The binder, a nanobody, covers a surface made mostly of beta strands on its target, a bacterial DUF5666 domain-containing protein. Alanines and threonines lie there among longer side chains, including methionine, arginine and lysine.

Target: MKYLIAIVCVVFMWSAPSYAQHAHGGEKGPNGGPMEDVAGIDAELMTSGNKITINVFDPKTTKPVATKNFTAAVMIASGSTRETVTLAPQGDNSLQGDAKSPVTAGATITLTIKTADGQSGQAKFKK

Starting nanobody: QWQLVESGGGLVQAGGSLRLSCTASGFTFTFDSMGWYRQTAGNEREWVALIYDEGVALYADSVKGRFTISRDNAKNTVYLQMNSLKPEDTAVYYCTATLIREDAPVRTYWGQGTPVTVSS

Folding the sequences together gives this model.
């Protein structure tokens, strides 16, 4: 009957969702691989046989981002099998590693990444 | 109803050691990965280490060679052995656990934190 509505909560919510509003979920990256926003960067997944590559781009400009001081791994799940692959810096803007077996269609690939400036996160891809 | 409980924090002299543990209670399965973050006053949480259920471990550069992460899947417990501690390691240490399912978003759970103070 005489309850005041807490208006302040709405103000903080309108300022929060900028990273969740990126347009890149489910999009293809510059090299044609699936791309996800994670840890303040865009990560593009490329697979070729056993080789897994993450190409890294700035989410606003699409410019390559240096990966020299990044730390990353992927977990590959296909049916009941699971494998974790550590990724190492490769070239200017890539992280790369080799799985024991070829990455098959339908596999779920979960990236864990820490950027050079200390941001971290996880992104999920379907092959 | 899921709960992560950290223990083993406290005060230690520089050069000393501490072993943190974190048990995930209320589960009947293992997490895909477990790990540790830390936070100093006025700063964002910093990733420290992560270990996958098959034993692959990742470390932040600042702790590599001094800290060792391990896990006991039967107990749903992750450990952080912290050796050669420095005053810079002073922080609140948070346990994390991550569940990855094929048809659901990745879920990460956080503990309440355990303080570690390294005196010079």
């Amino acid at each position: 009957m005489k309850y005041l509505i807490a208006i302040v909560c709405v103000v903080f919510m309108w300022s929060a969702p900028s990273y969740a509003q990126h347009a890149h979920g489910g999009e293809k990256g510059p090299n044609g691989g699936p791309m996800e926003d994670v840890a303040g960067i865009d990560a593009e997944l490329m697979t070729s046989g056993n080789k897994i590559t993450i190409n890294v781009f700035d989410p606003k400009t699409t410019k390559p981002v240096a990966t020299k001081n990044f730390t990353a791994a992927v977990m590959i799940a296909s049916g009941s099998t699971r494998e974790t692959v550590t990724l190492a810096p490769q070239g200017d803007n890539s992280l790369q590693g080799d799985a024991k077996s070829p990455v098959t269609a339908g596999a779920t690939i979960t990236l864990t990444i820490k950027t050079a400036d200390g941001q971290s996160g996880q992104a999920k891809f379907k092959k | 109803q899921w709960q992560l409980v950290e223990s083993g924090g406290g005060l230690v002299q520089a050069g000393g050691s501490l072993r943190l543990s974190c048990t995930a209670s209320g589960f009947t399965f293992t997490f895909d990965s477990m790990g540790w973050y830390r936070q100093t006053a006025g700063n964002e949480r910093e990733w420290v280490a992560l270990i996958y259920d098959e034993g692959v471990a990742l470390y932040a550069d600042s702790v590599k060679g001094r800290f060792t992460i391990s896990r006991d899947n039967a107990k749903n417990t992750v450990y952080l052995q912290m050796n050669s501690l420095k005053p810079e390691d002073t922080a609140v240490y948070y346990c994390t656990a991550t569940l990855i399912r094929e048809d659901a978003p990745v879920r990460t759970y956080w503990g309440q934190g355990t303080p570690v103070t390294v005196s010079s």

All structures and substitution effects here come from computer prediction, not measurement. Numbering runs sequentially along each chain, with no antibody scheme. Each mutant is made from, and compared with, the template: the best design so far.

## Position 106

What does Val106Phe do in the binder's CDR3 loop?

Result: It is predicted to be very harmful. Valine rests against target Lys124, whereas the mutant cannot be placed reliably on the target. The ring may be too bulky here.

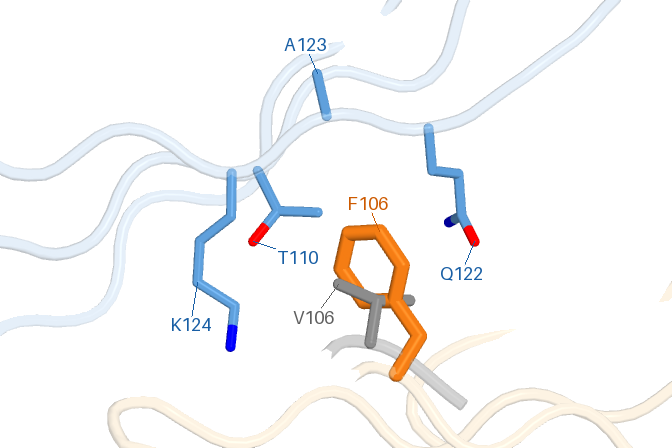
Val106Phe beside target Gln122 and Lys124, with the old side chain gray, the new one orange and target residues blue. Dashes in these pictures mark polar contacts in a single prediction; only those that persist from model to model count as bonds in the text.

## Position 52

How does Tyr52Phe fare in CDR2?

Result: Predicted to be very helpful, it enters the template. The ring still lies against target Ala73 and Thr84 but loses its hydrogen bond to Thr112. That bond appears dispensable, though its loss does not explain the gain.

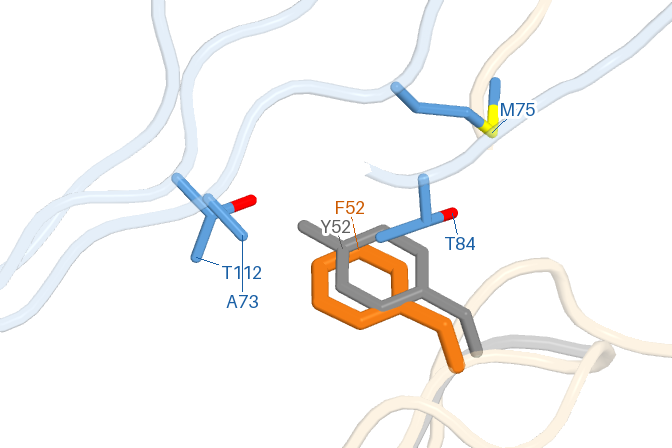
Tyr52Phe with target Ala73, Thr84 and Thr112.

## Positions 54 and 98

What about Glu54Asp + Thr98Ile, in CDR2 and CDR3?

Result: The pair is predicted to be helpful, and both are kept. The shorter Asp54 still hydrogen-bonds to target Thr84, giving up glutamate's packing and backbone bond there. Ile98 grazes target Gln122, where threonine had no stable partner. Either substitution could be responsible.

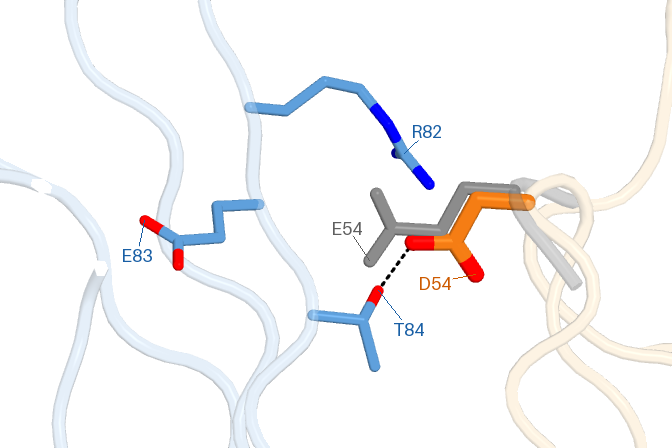
Glu54Asp near target Arg82, Glu83 and Thr84.

## Positions 54 and 98 again

What follows from Asp54Lys + Ile98Ser?

Result: This mutant is predicted to be very harmful. Both positions lose their contacts, the binder shifts, and its Val106 leaves target Lys124, although new contacts form elsewhere. A positive charge near target Arg82 may contribute.

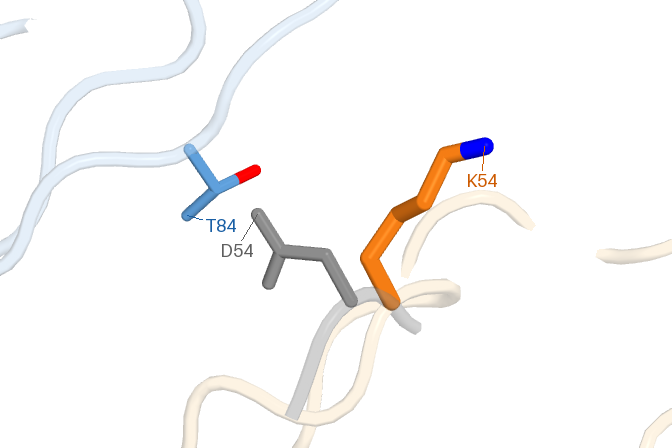
Asp54Lys beside target Thr84.

## Position 102

Does Glu102Asp matter in CDR3?

Result: It is predicted to be harmless but no better, so the template stands. The salt bridge to target Lys126 goes while the backbone hydrogen bond to Lys124 stays, suggesting that the bridge adds little.

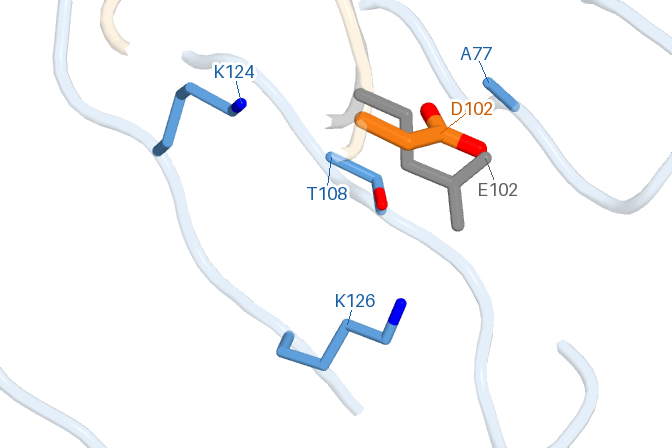
Glu102Asp with target Thr108, Lys124 and Lys126.

## Positions 56 and 58

How does CDR2 take Val56Thr + Leu58Met?

Result: Together they are predicted to be very harmful. Residue 56 still meets target Thr84, and residue 58 still covers target Thr71, Ala72 and Ala73. However, the binder moves and its Asp54 loses the bond to Thr84, perhaps because this patch needs a precise nonpolar fit.

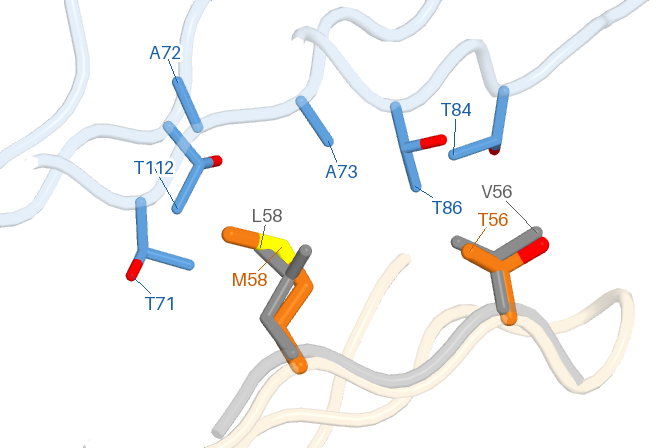
Val56Thr + Leu58Met over target Thr71, Ala72, Ala73 and Thr84.

## Positions 50 and 104

What comes of Leu50Gln + Ala104Arg, in CDR2 and CDR3?

Result: The combination is predicted to be harmful. Gln50 keeps leucine's light touch on target Thr112 and also brushes Gln122. Arg104 retains the backbone bond to target Lys124, and binder Asp54 gains a bond to the target's Thr84 backbone. These contacts leave the decline unexplained.

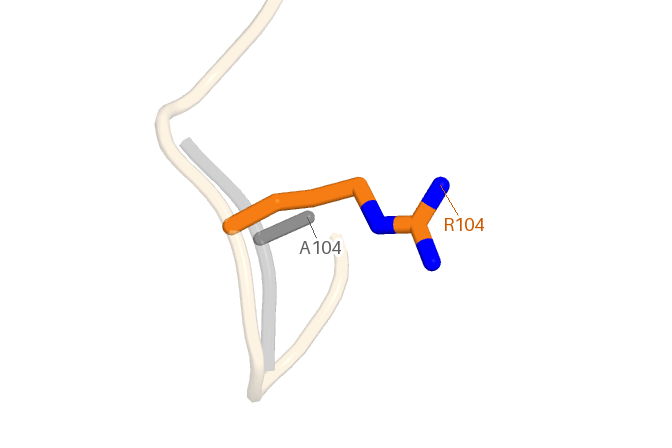
Ala104Arg, with no target residue near enough to draw.

## Position 52 again

What happens with Phe52Ile?

Result: It is predicted to be very harmful. Phenylalanine lies against target Ala73 and Thr84, but isoleucine yields no dependable binding arrangement. A flat ring probably covers these small residues better than a branched chain.

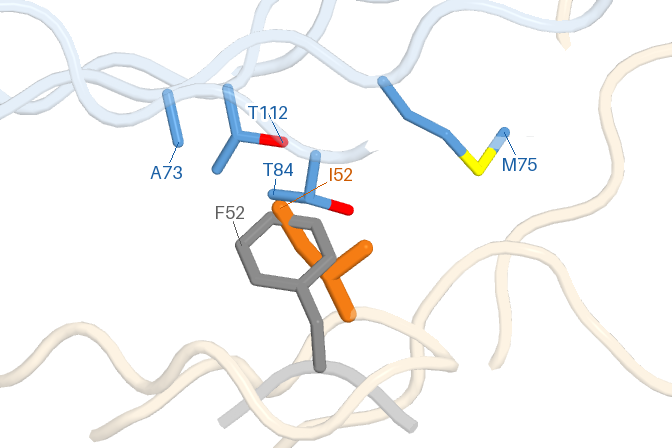
Phe52Ile with target Ala73, Met75 and Thr84.

## Positions 33 and 106

What is the effect of Ser33Leu + Val106Ile, in CDR1 and CDR3?

Result: The pair is predicted to be helpful and joins the template. Leu33 settles against target Thr112, where serine made no lasting contact, while Ile106 keeps valine's packing on target Gln122 and Lys124. Added nonpolar surface may explain this, though neither substitution is tested alone.

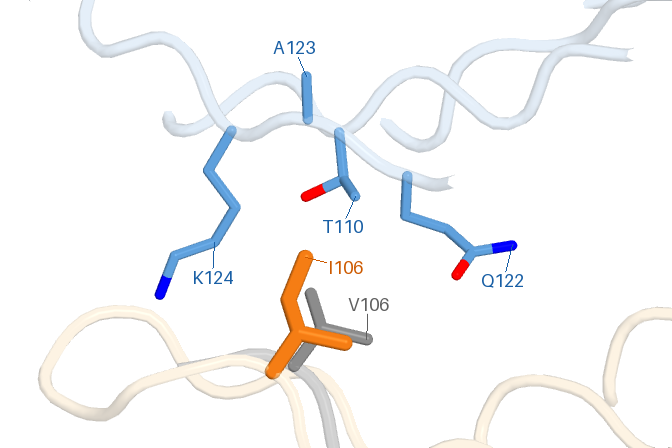
Val106Ile beside target Gln122, Ala123 and Lys124.

## Positions 33 and 50

How does Leu33Phe + Leu50Ile compare?

Result: This mutant is predicted to be very harmful. Phe33 reaches target Gln122 as well as Thr112, while Ile50 brushes Thr112 but no longer Gln122. Binder Glu102 trades target Thr108 for a salt bridge to Lys126. Crowding around Thr112 is one possible cause.

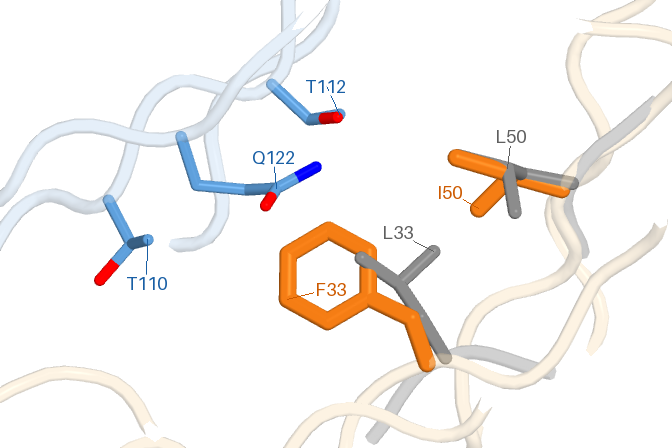
Leu33Phe + Leu50Ile near target Thr110, Thr112 and Gln122.

## Positions 50 and 102

And Leu50Thr + Glu102His?

Result: These are predicted to be very harmful together. Thr50 loses leucine's light contacts with target Thr112 and Gln122, and the binder's framework Trp47 leaves Thr112. His102 adds hydrogen bonds to target Thr108 and Lys126, and packing grows elsewhere, but apparently not enough to compensate.

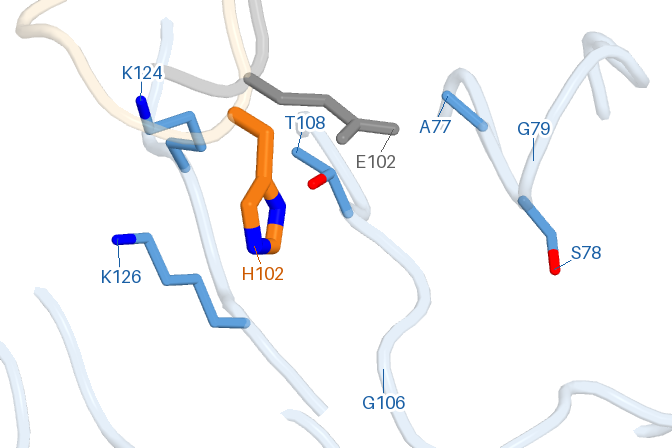
Glu102His among target Thr108, Lys124 and Lys126.

## Position 33

Does Leu33Ile make a difference?

Result: It is predicted to be harmless, with no gain, so leucine stays. Contact with target Thr112 becomes lighter, and binder Glu102 swaps target Thr108 for Lys126. Either aliphatic shape seems to fit.

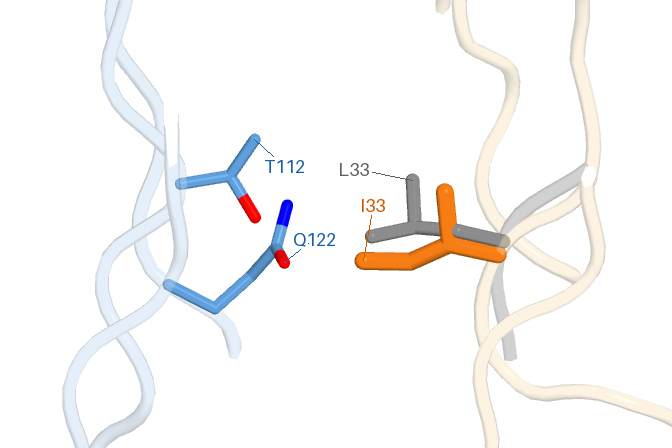
Leu33Ile beside target Thr112 and Gln122.

## Positions 52 and 100

What does Phe52Tyr + Ile100Leu bring?

Result: The pair is predicted to be neutral and is not kept. Tyr52 restores the hydrogen bond to target Thr112, and Leu100 in CDR3 adds target Gln122 to its packing on Met75 and Thr110. Tyrosine fared much worse than phenylalanine earlier, so Leu100 or the intervening substitutions may offset it.

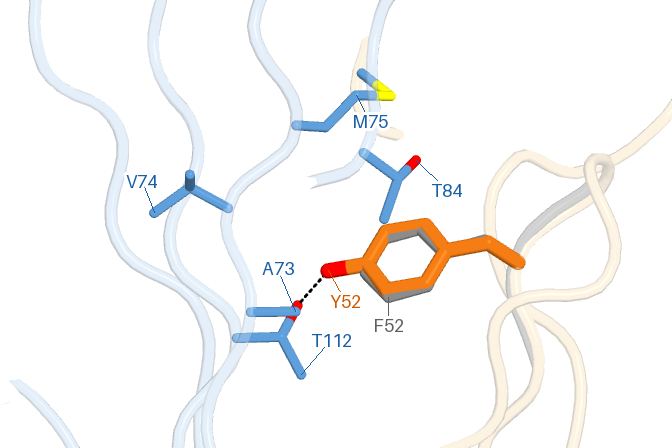
Phe52Tyr with target Ala73, Thr84 and Thr112.

## Position 104

How does Ala104Glu turn out?

Result: Predicted to be harmless, it leaves the template unchanged. The hydrogen bond to target Lys124 persists, and because it uses the binder's backbone, the side chain may matter little.

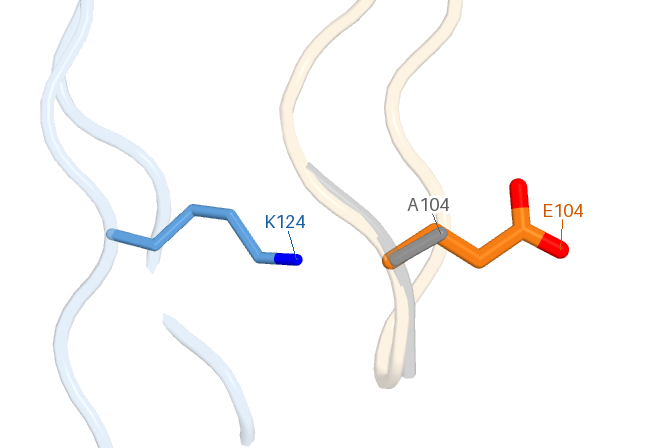
Ala104Glu near target Lys124, with the old binder laid onto the new pose.

## Position 53

What does Asp53Glu change in CDR2?

Result: It is predicted to be harmless, without improving on aspartate, which stays. The salt bridge to target Arg82 fades to a glancing contact, so it seems nonessential.

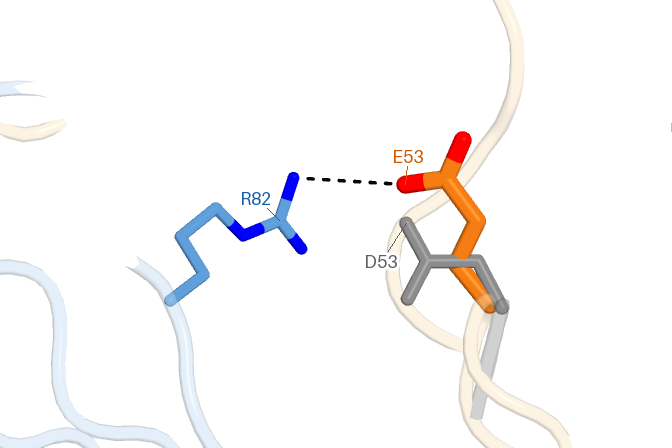
Asp53Glu beside target Arg82.

## Positions 52 and 106

Where does Phe52Ile + Ile106Glu lead?

Result: The mutant is predicted to be very harmful. No trustworthy complex emerges, whereas the template's residues cover target Ala73, Thr84, Gln122 and Lys124. Phe52Ile alone had this effect earlier, so the part played by Glu106 is unknown.

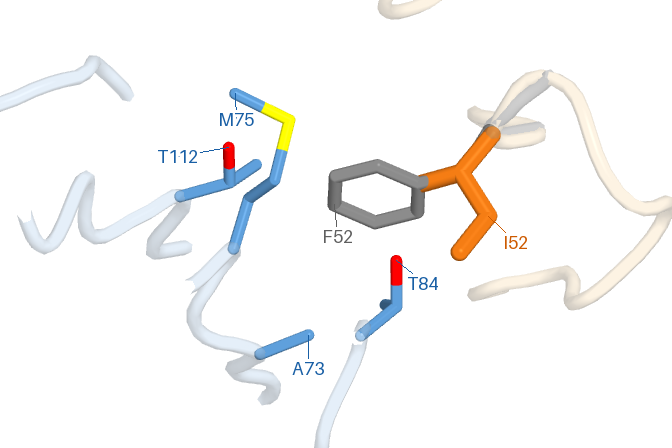
Phe52Ile near target Ala73 and Thr84, with the mutant laid onto the template's pose.

## Positions 32 and 102

What about Asp32Glu + Glu102Tyr, in CDR1 and CDR3?

Result: The pair is predicted to be harmless, and the template stands. The binder shifts, with Glu32 still on target Met75 but without the salt bridge to Arg82. Tyr102 stays against target Thr108 and exchanges the backbone bond to Lys124 for a hydrogen bond to Lys126.

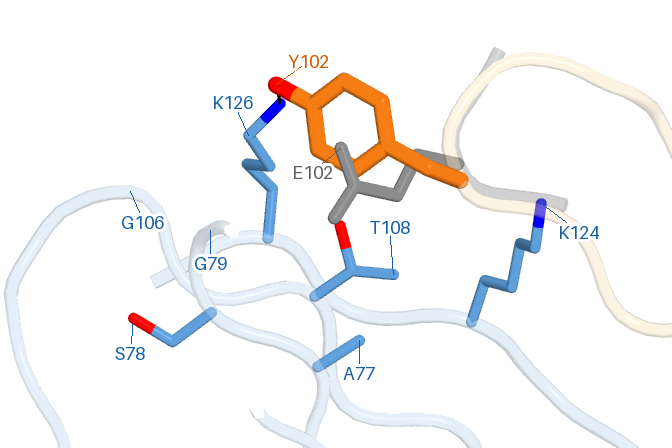
Glu102Tyr among target Thr108, Lys124 and Lys126.

## What this target wants

The best design carries Ser33Leu + Tyr52Phe + Glu54Asp + Thr98Ile + Val106Ile and is predicted to be far better than the start, with a confidently modelled interface.

Final nanobody: QWQLVESGGGLVQAGGSLRLSCTASGFTFTFDLMGWYRQTAGNEREWVALIFDDGVALYADSVKGRFTISRDNAKNTVYLQMNSLKPEDTAVYYCTAILIREDAPIRTYWGQGTPVTVSS

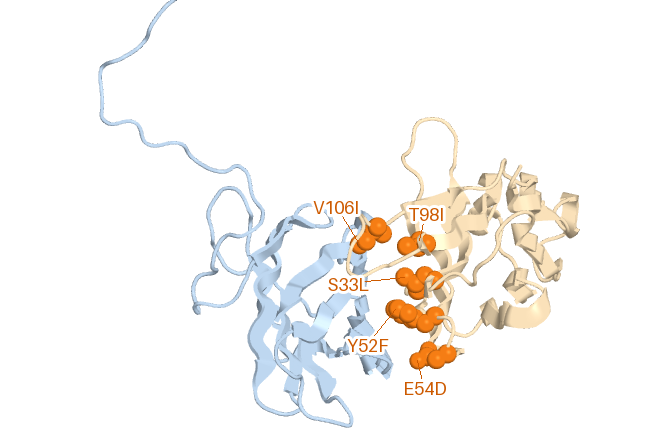
The final complex, with the target pale blue, the binder pale orange and side chains that differ from the start as orange spheres.

The predictions favor well-fitted nonpolar side chains across the target's strands. They prefer phenylalanine at binder position 52, over target Ala73 and Thr84, and accept leucine or isoleucine at 33 and 100, and valine or isoleucine at 106. Binder Trp47, Val56 and Leu58 extend this packing.

Hydrogen bonds complete the interface, from binder Tyr37 to target Ser120, binder Asp54 to target Thr84, and the CDR3 backbone to target Lys124. Individual salt bridges from binder positions 32, 53 and 102 appear expendable.

The predictions argue against isoleucine at 52 and phenylalanine at 106. On evidence from paired substitutions only, they also discourage lysine at 54, phenylalanine at 33, and replacing Leu50, Val56 or Leu58.